Problems in Binder Design: A Three-Helix Minibinder Against a Bacterial Pleckstrin Homology Domain Protein

The target is a pleckstrin homology domain-containing protein from the bacterium Lentilactobacillus, possibly shown as one domain of a longer chain.

Target sequence: MNHVSFQDGNLIVEPEGLDKVWAFKAKLTIPVNHIRSLTVASKGQLKADGYWQHLQLRAGGLGLPNKKAGNFMDGTTESFVNISGKDDILFATLQNDHYDYLFLTVRNPAKLMSQCQRLTKMAD

The binder is a 66-residue minibinder.

Starting binder sequence: DTLAIQAFLFFFERYPKSYARRNGGDDDDDEIDEFLEEVEERVGDNDEDMSEQMEKVFEVVKELEQ

Computed backbone of the complex, before any changes:
């Protein structure tokens, strides 16, 4: 599970509890202007859309059937992943960033999507 | 110390399966989930930094392997 917030023009991702260990990351900060899209999708939907297949190699962290955490790669893209269980995934596509994609389990993904939409529309 | 923890995490996914076989002879997803819950329970949820949490995880897994 991740605590996610928007602060000072940044998306702040903080893995909770031992997820810091599993993901080998205590905090990730992404400028809002690096975010191309932010959506909520099931694992099956991300597989059908072709995004799940970017998670071919684990560069660090944990890769188990119901728990994926860390940096994942496919030779051309890099993703930060911290997902657990069968919950819907907060999925981001990025530009001009080290990461190309984010795959995150969060408590209130709809609220975060609404916050992101307001911030990106206000950034004229 | 971070190198040893990174090496451990890189190979960690094998431990839940090995644990399940030793303790129940079952290696399905539920046994893997139970192993992770056991590790989290033994380490605890406290205010320690990530480096200290990683060391505790390592020690707990060593105990569970024995």
């Amino acid at each position: 599970m991740n605590h996610v917030s928007f602060q000072d023009g940044n998306l702040i991702v903080e893995p909770e509890g031992l997820d810091k260990v599993w993901a080998f990351k205590a905090k990730l900060t992404i400028p809002v202007n690096h975010i191309r899209s932010l959506t909520v999708a099931s694992k099956g939907q991300l597989k059908a859309d072709g995004y799940w297949q970017h998670l071919q190699l684990r560069a660090g962290g944990l890769g188990l059937p119901n728990k994926k955490a860390g940096n994942f790669m496919d030779g051309t893209t890099e993703s930060f992943v911290n997902i657990s269980g069968k919950d819907d995934i907060l999925f981001a596509t990025l530009q001009n960033d080290h990461y190309d994609y984010l795959f995150l389990t969060v408590r209130n993904p709809a609220k975060l999507m609404s916050q992101c939409q307001r911030l990106t529309k206000m950034a004229d | 110390d971070t190198l040893a923890i990174q090496a451990f995490l890189f190979f960690f996914e094998r431990y839940p399966k090995s644990y399940a076989r030793r303790n129940g002879g079952d290696d399905d997803d539920d046994e893997i989930d139970e192993f992770l819950e056991e590790v989290e329970e033994r380490v605890g949820d406290n205010d320690e930094d990530m480096s200290e949490q990683m060391e505790k995880v390592f020690e707990v897994v060593k105990e569970l392997e024995q």

The site considered here is mostly apolar. On the target, helical residues Leu18 to Trp22 lie near the strand residues Arg58 to Leu64 and Lys67, with Gly17, Phe24, Pro65 and Asn66 in loops. Asp19, Lys20, Arg58 and Lys67 add charge around the greasy surface. Every structure and every binding outcome below comes from a prediction model, not from an experiment. The starting binder has no settled predicted pose, so its contacts cannot be described. It serves as the first current lead.

Q: How does the D45Q variant stack up against the current lead on binding? Asp45 sits in the loop between binder helices 2 and 3, and no contact can be assigned to it.

A: Behind it, by prediction. Gln45 has no dependable placement against the target either. The substitution removes a negative charge, but the contacts do not explain the result. Asp45 stays.

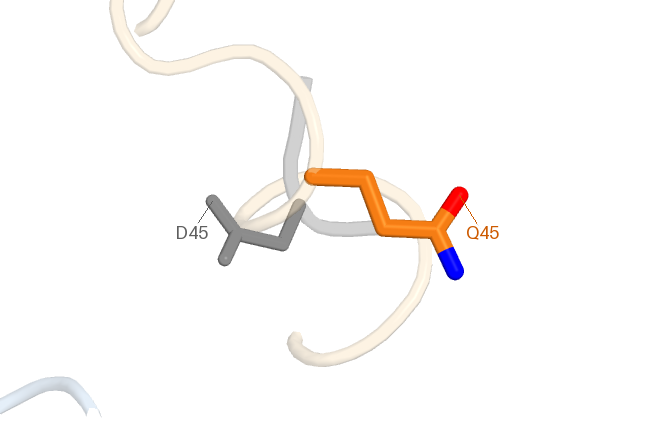
Close-up of D45Q, with the old binder laid onto the new pose, the old side chain gray and the new one orange; no target residue is close enough to be drawn. The close-ups each come from a single predicted structure, whose polar contacts are dashed; only those that persist from model to model count as bonds in the text.

Q: Predict the outcome of K17Y on complex formation with the target. Lys17 is on binder helix 1, and what it touches is unknown.

A: Complex formation is predicted to be favoured. Tyr17 now rests against target Leu64 and Pro65. An aromatic ring probably suits these two apolar residues better than a charged lysine chain does. K17Y is carried forward, and the new lead has a pose whose contacts can be read.

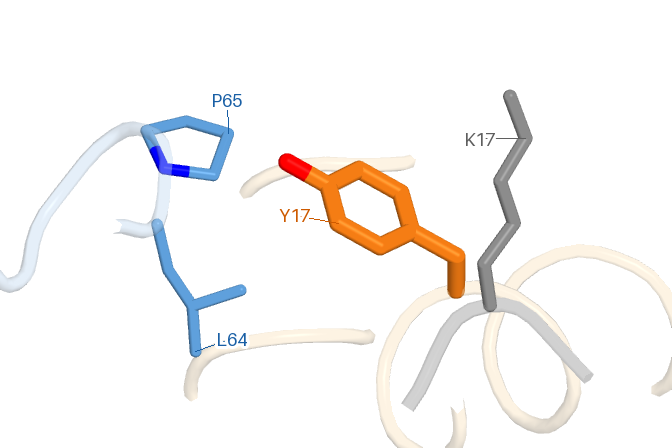
Close-up of K17Y, with target residues Leu64 and Pro65 in blue.

Q: Say we engineer L9M/L36F/V43N/V57I into the binder. Gain, loss, or no real change in binding? Leu9 on helix 1 touches target Trp22 and Gly61. On helix 2, Leu36 touches Leu64 and Lys67, and Val43 touches Leu18. Val57 on helix 3 touches Leu18 and Trp22.

A: A large loss is predicted, and none of the four new side chains has a reliable position on the target. Asn43 puts a polar group where Val43 met a leucine, which may contribute, but the four substitutions cannot be separated. All are dropped.

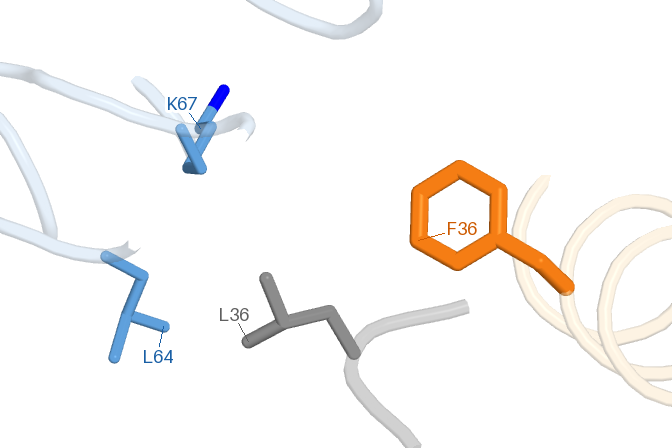
Close-up of L36F, with the variant laid onto the earlier design's pose and target residues Leu64 and Lys67 in blue.

Q: Would F12N be a gain or a loss for binding to the target? Phe12, on helix 1, packs against target Trp22 and Leu62.

A: A loss, and a large one, in the model's estimate. Asn12 shows no trustworthy contact. The likely reason is that a small polar side chain cannot replace a large aromatic one between a tryptophan and a leucine. Phe12 is kept.

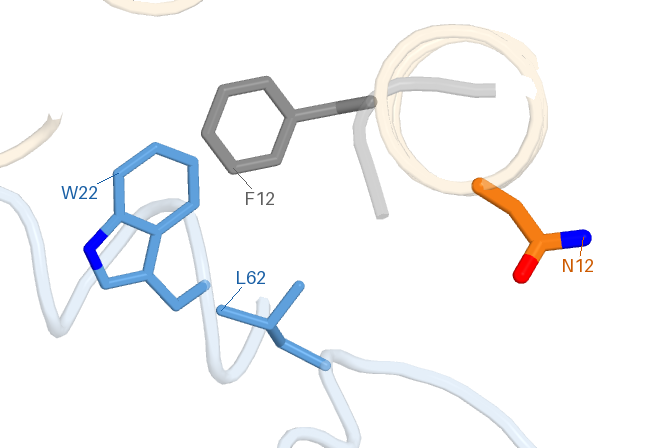
Close-up of F12N, with the variant laid onto the earlier design's pose and target residues Trp22 and Leu62 in blue.

Q: Up, down, or flat: binding after Q6W? The side chain of Gln6, on helix 1, hydrogen-bonds to the backbone of target Ala59.

A: Flat, as predicted. Trp6 finds no lasting partner on the target. Elsewhere, Leu36 gains Trp22 and Leu62 and Met54 gains Phe24, while Ile5 loses Phe24, Leu9 loses Gly61 and Tyr17 loses Pro65. These gains and losses may roughly cancel. The lead keeps Gln6.

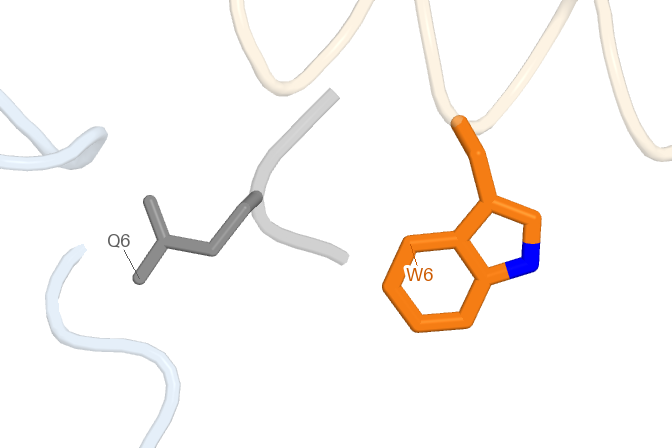
Close-up of Q6W, with the old binder laid onto the new pose; no target residue is close enough to be drawn.

Q: Is the E40V variant an improvement over the current lead for binding the target? Glu40, on helix 2, touches target Leu18 and hydrogen-bonds to Trp22, but it also sits close to Asp19, which carries the same negative charge.

A: No, it is predicted to be a large step backward. Valine removes the charge clash, yet no firm contact is modelled for it. The loss of the hydrogen bond, which valine's side chain cannot make, is a plausible cause. Glu40 stays.

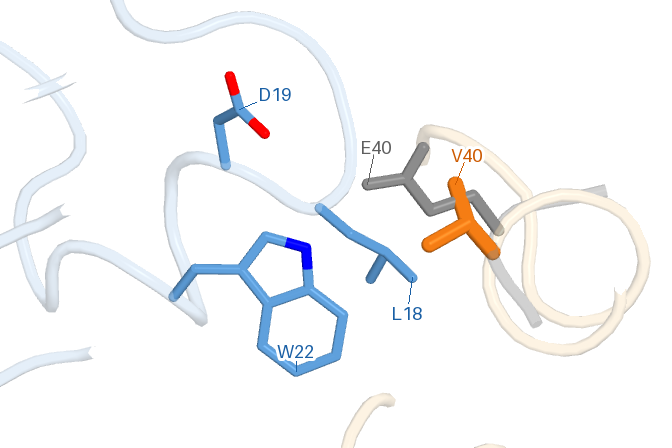
Close-up of E40V, with the variant laid onto the earlier design's pose and target residues Leu18, Asp19 and Trp22 in blue.

Q: How does the L36F/E40K variant stack up against the current lead? Leu36 touches target Leu64 and Lys67; Glu40 has the Leu18, Asp19 and Trp22 surroundings just described.

A: Behind it, by prediction. Neither Phe36 nor Lys40 is placed with confidence. Lysine would bring a charge opposite to that of Asp19, but any benefit does not show in the outcome. The pair cannot be split, so neither substitution takes the blame alone. Both are dropped.

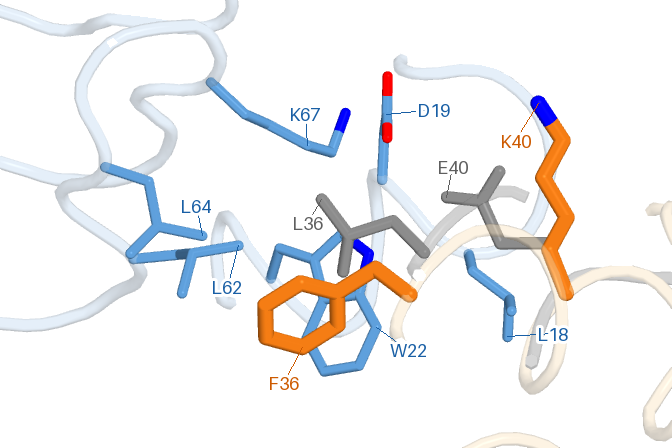
Close-up of L36F and E40K, with target residues Leu18, Asp19, Trp22, Leu62, Leu64 and Lys67 in blue.

Q: Predict the outcome of Q53L on complex formation. Gln53, on helix 3, lies against target Leu18 and Val21.

A: Complex formation is predicted to be strongly disfavoured. Leu53 has no well-defined contact, even though its neighbours on the target are apolar. Greasy against greasy would seem a safe choice, and the contacts do not show why it fails here. Gln53 stays.

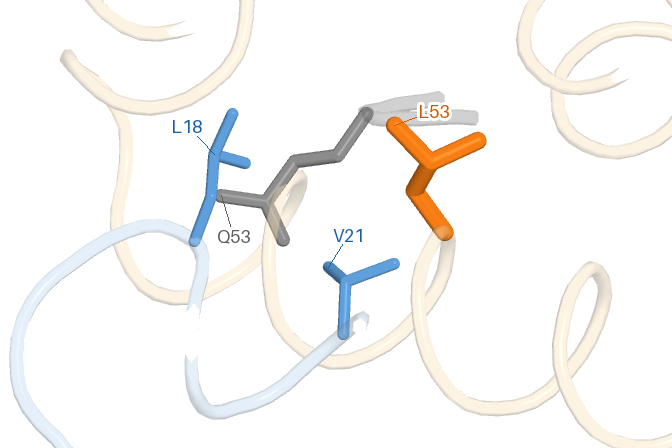
Close-up of Q53L, with the variant laid onto the earlier design's pose and target residues Leu18 and Val21 in blue.

Q: Say we engineer Q6I/I32M into the binder. Gain, loss, or no real change? Gln6 hydrogen-bonds to the backbone of target Ala59, and Ile32, on helix 2, packs against Leu64 and Pro65.

A: A large loss is predicted, with neither new side chain dependably placed. Ile6 cannot make the side-chain hydrogen bond, but Trp6 lost it too at little predicted cost, so that alone is a weak explanation. The share of I32M is unknown. Both are dropped.

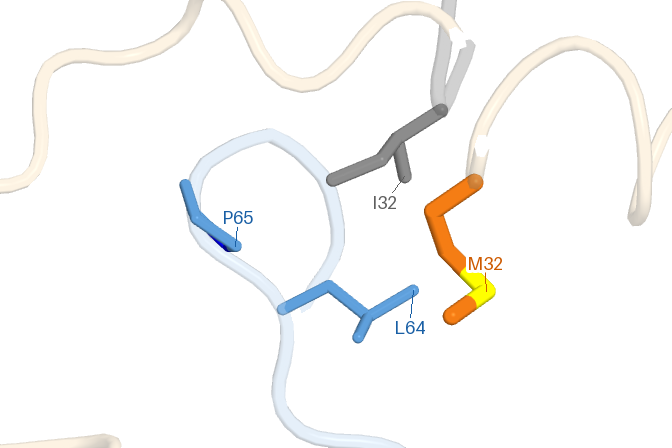
Close-up of I32M, with target residues Leu64 and Pro65 in blue.

Q: Would L9N be a gain or a loss for binding to the target? Leu9 touches target Trp22 and Gly61.

A: A loss, according to the prediction. Asn9 has no clear contact. Its polar side chain is probably a poor match for the ring of Trp22. Leu9 remains.

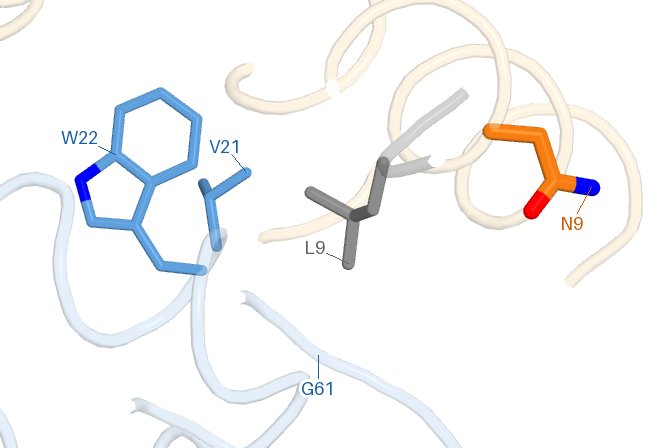
Close-up of L9N, with target residues Val21, Trp22 and Gly61 in blue.

Q: Up, down, or flat: binding after I5T/D29E/V43A/Q53L? Ile5, on helix 1, touches target Phe24; Asp29, on helix 2, touches Pro65; Val43 touches Leu18; Gln53 touches Leu18 and Val21.

A: Far down, as predicted, with no sure contact for any of the four. Q53L was just as damaging by itself, so it may account for much of this, but the other three are not tested separately here. None is carried forward.

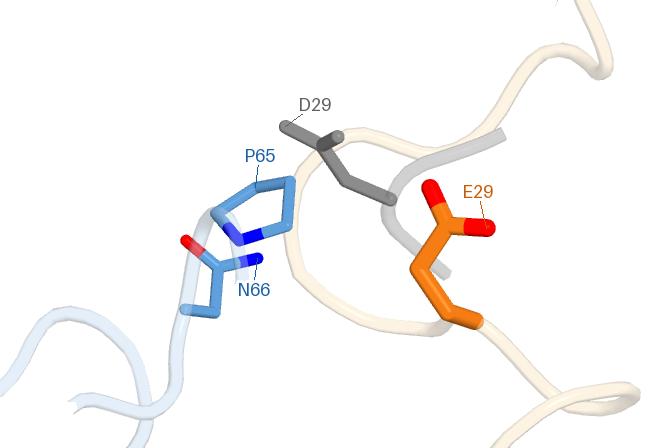
Close-up of D29E, with the variant laid onto the earlier design's pose and target residues Pro65 and Asn66 in blue.

Q: Is the D29E variant, now alone, an improvement over the current lead? Asp29 touches target Pro65.

A: Yes, a predicted improvement. Glu29 keeps Pro65 and adds a hydrogen bond to Asn66, perhaps because its longer side chain reaches further with the same charge. Leu36 trades Leu64 for Trp22, Met50 gains Ala26, and Tyr17 loses Pro65. D29E is carried forward.

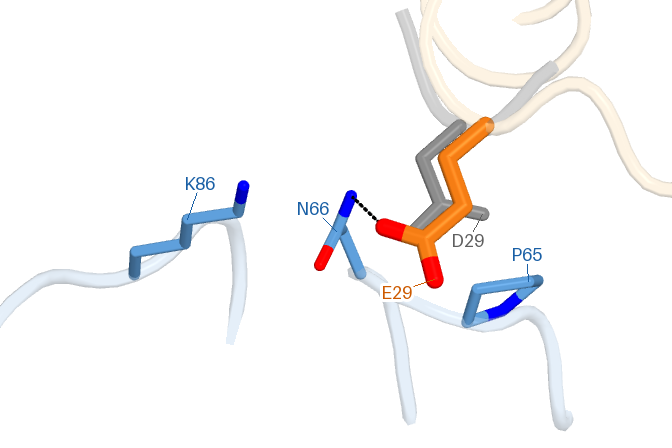
Close-up of D29E, with target residues Pro65, Asn66 and Lys86 in blue.

Q: How does the L9I/P16A variant stack up against the current lead? Leu9 touches target Trp22 and Gly61, and Pro16, also on helix 1, packs against Leu64.

A: Ahead of it, by prediction. Ile9 meets Trp22, Phe24, Gly61 and Leu62, while Ala16 only grazes Leu64. Gln6 gains Phe24 and a hydrogen bond to the backbone of Gly61; Glu13 loses Leu62 and Gly63, and Met50 loses Lys25. The wider apolar contact of Ile9 is a likely help, though the two substitutions are not separated. Both are carried forward.

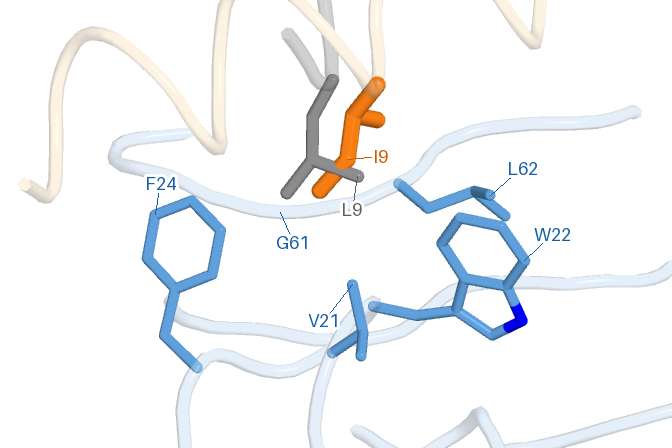
Close-up of L9I, with target residues Val21, Trp22, Phe24, Gly61 and Leu62 in blue.

Q: Predict the outcome of M50I on complex formation. Met50, on helix 3, touches target Val21.

A: Predicted to leave complex formation unaffected. Ile50 touches Val21 as well, so one apolar side chain seems to stand in for the other. The lead keeps Met50.

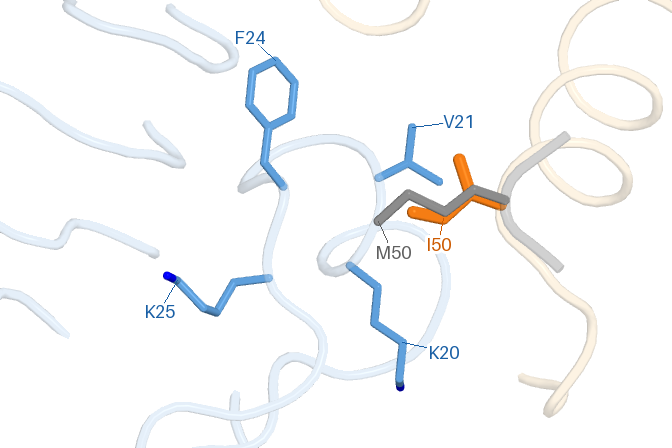
Close-up of M50I, with target residues Lys20, Val21, Phe24 and Lys25 in blue.

Q: Say we engineer T2F/I5T/F11A/E37A into the binder. Gain, loss, or no real change? Thr2 and Ile5, on helix 1, both touch target Phe24. Phe11 on helix 1 and Glu37 on helix 2 have no steady contact.

A: A gain is predicted. Phe2 keeps Phe24 and adds Gly60, Thr5 still touches Phe24, and Ala11 and Ala37 remain without steady contacts. Phe10 also gains Arg58. The larger aromatic surface of Phe2 may help, but four substitutions arrive together and none can be credited alone. All four are carried forward.

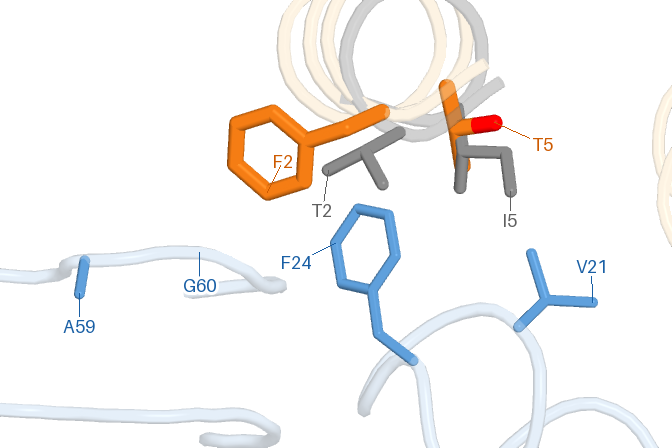
Close-up of T2F and I5T, with target residues Val21, Phe24, Ala59 and Gly60 in blue.

Q: Would G25D/E41R be a gain or a loss for binding to the target? Gly25, in the loop before helix 2, and Glu41, on helix 2, have no steady contact.

A: Neither one, by prediction. Asp25 and Arg41 also lack steady contacts, which fits the flat result, although Glu40 loses its touch on Leu18. Neither is carried forward.

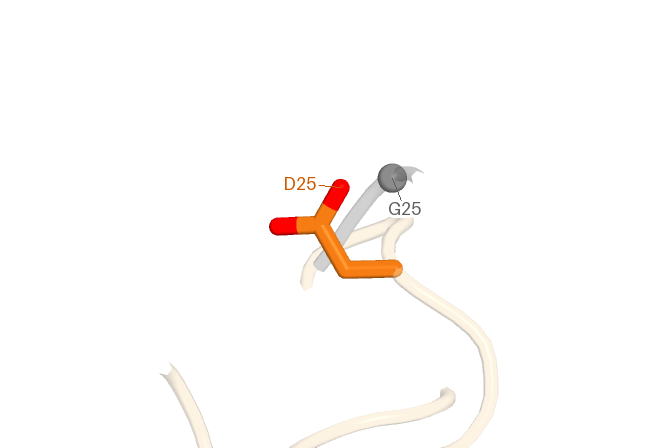
Close-up of G25D; no target residue is close enough to be drawn.

The overall best is therefore the lead that carries K17Y, D29E, L9I/P16A and T2F/I5T/F11A/E37A. It is predicted to bind far better than the starting binder, through a confidently modelled interface.

Final binder sequence: DFLATQAFIFAFERYAYSYARRNGGDDDEDEIDEFLAEVEERVGDNDEDMSEQMEKVFEVVKELEQ

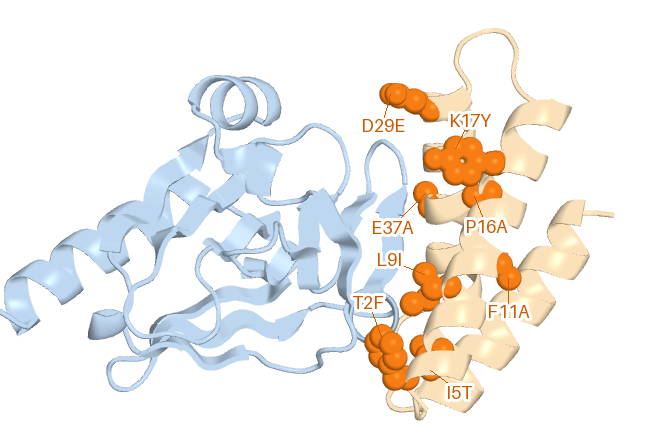
The whole final complex, with the target pale blue, the binder pale orange and the side chains that differ from the start shown as orange spheres.

What does this target want from a binder? The predictions favor an apolar, partly aromatic face on helix 1. Phe2, Ile9 and Phe12 cover target Phe24, Trp22 and Leu62, and Tyr17 covers Leu64. Asparagine is disfavoured at positions 9 and 12. At position 9 isoleucine is in the best design, while methionine appeared only in a failed group. Glu13 adds a modelled salt bridge to Arg58.

On helix 2, the predictions favor Ile32 and Leu36 against the apolar patch, with acidic residues at the edge: Glu29 beside Pro65, and Asp33 hydrogen-bonded to Asn66. Phe36 fared badly twice, though always in company. Glu40 is best left alone despite its closeness to Asp19, since valine there is strongly disfavoured and lysine failed alongside Phe36.

On helix 3, Gln53 should stay polar, because leucine is strongly disfavoured. Position 50 accepts methionine or isoleucine. Position 5 depends on its surroundings: threonine appears in both a failed group and the best design. Avoid polar replacements in the apolar core, and do not assume that a greasier side chain always helps. Asp45 also deserves caution, as changing it is predicted to hurt for reasons the contacts do not reveal.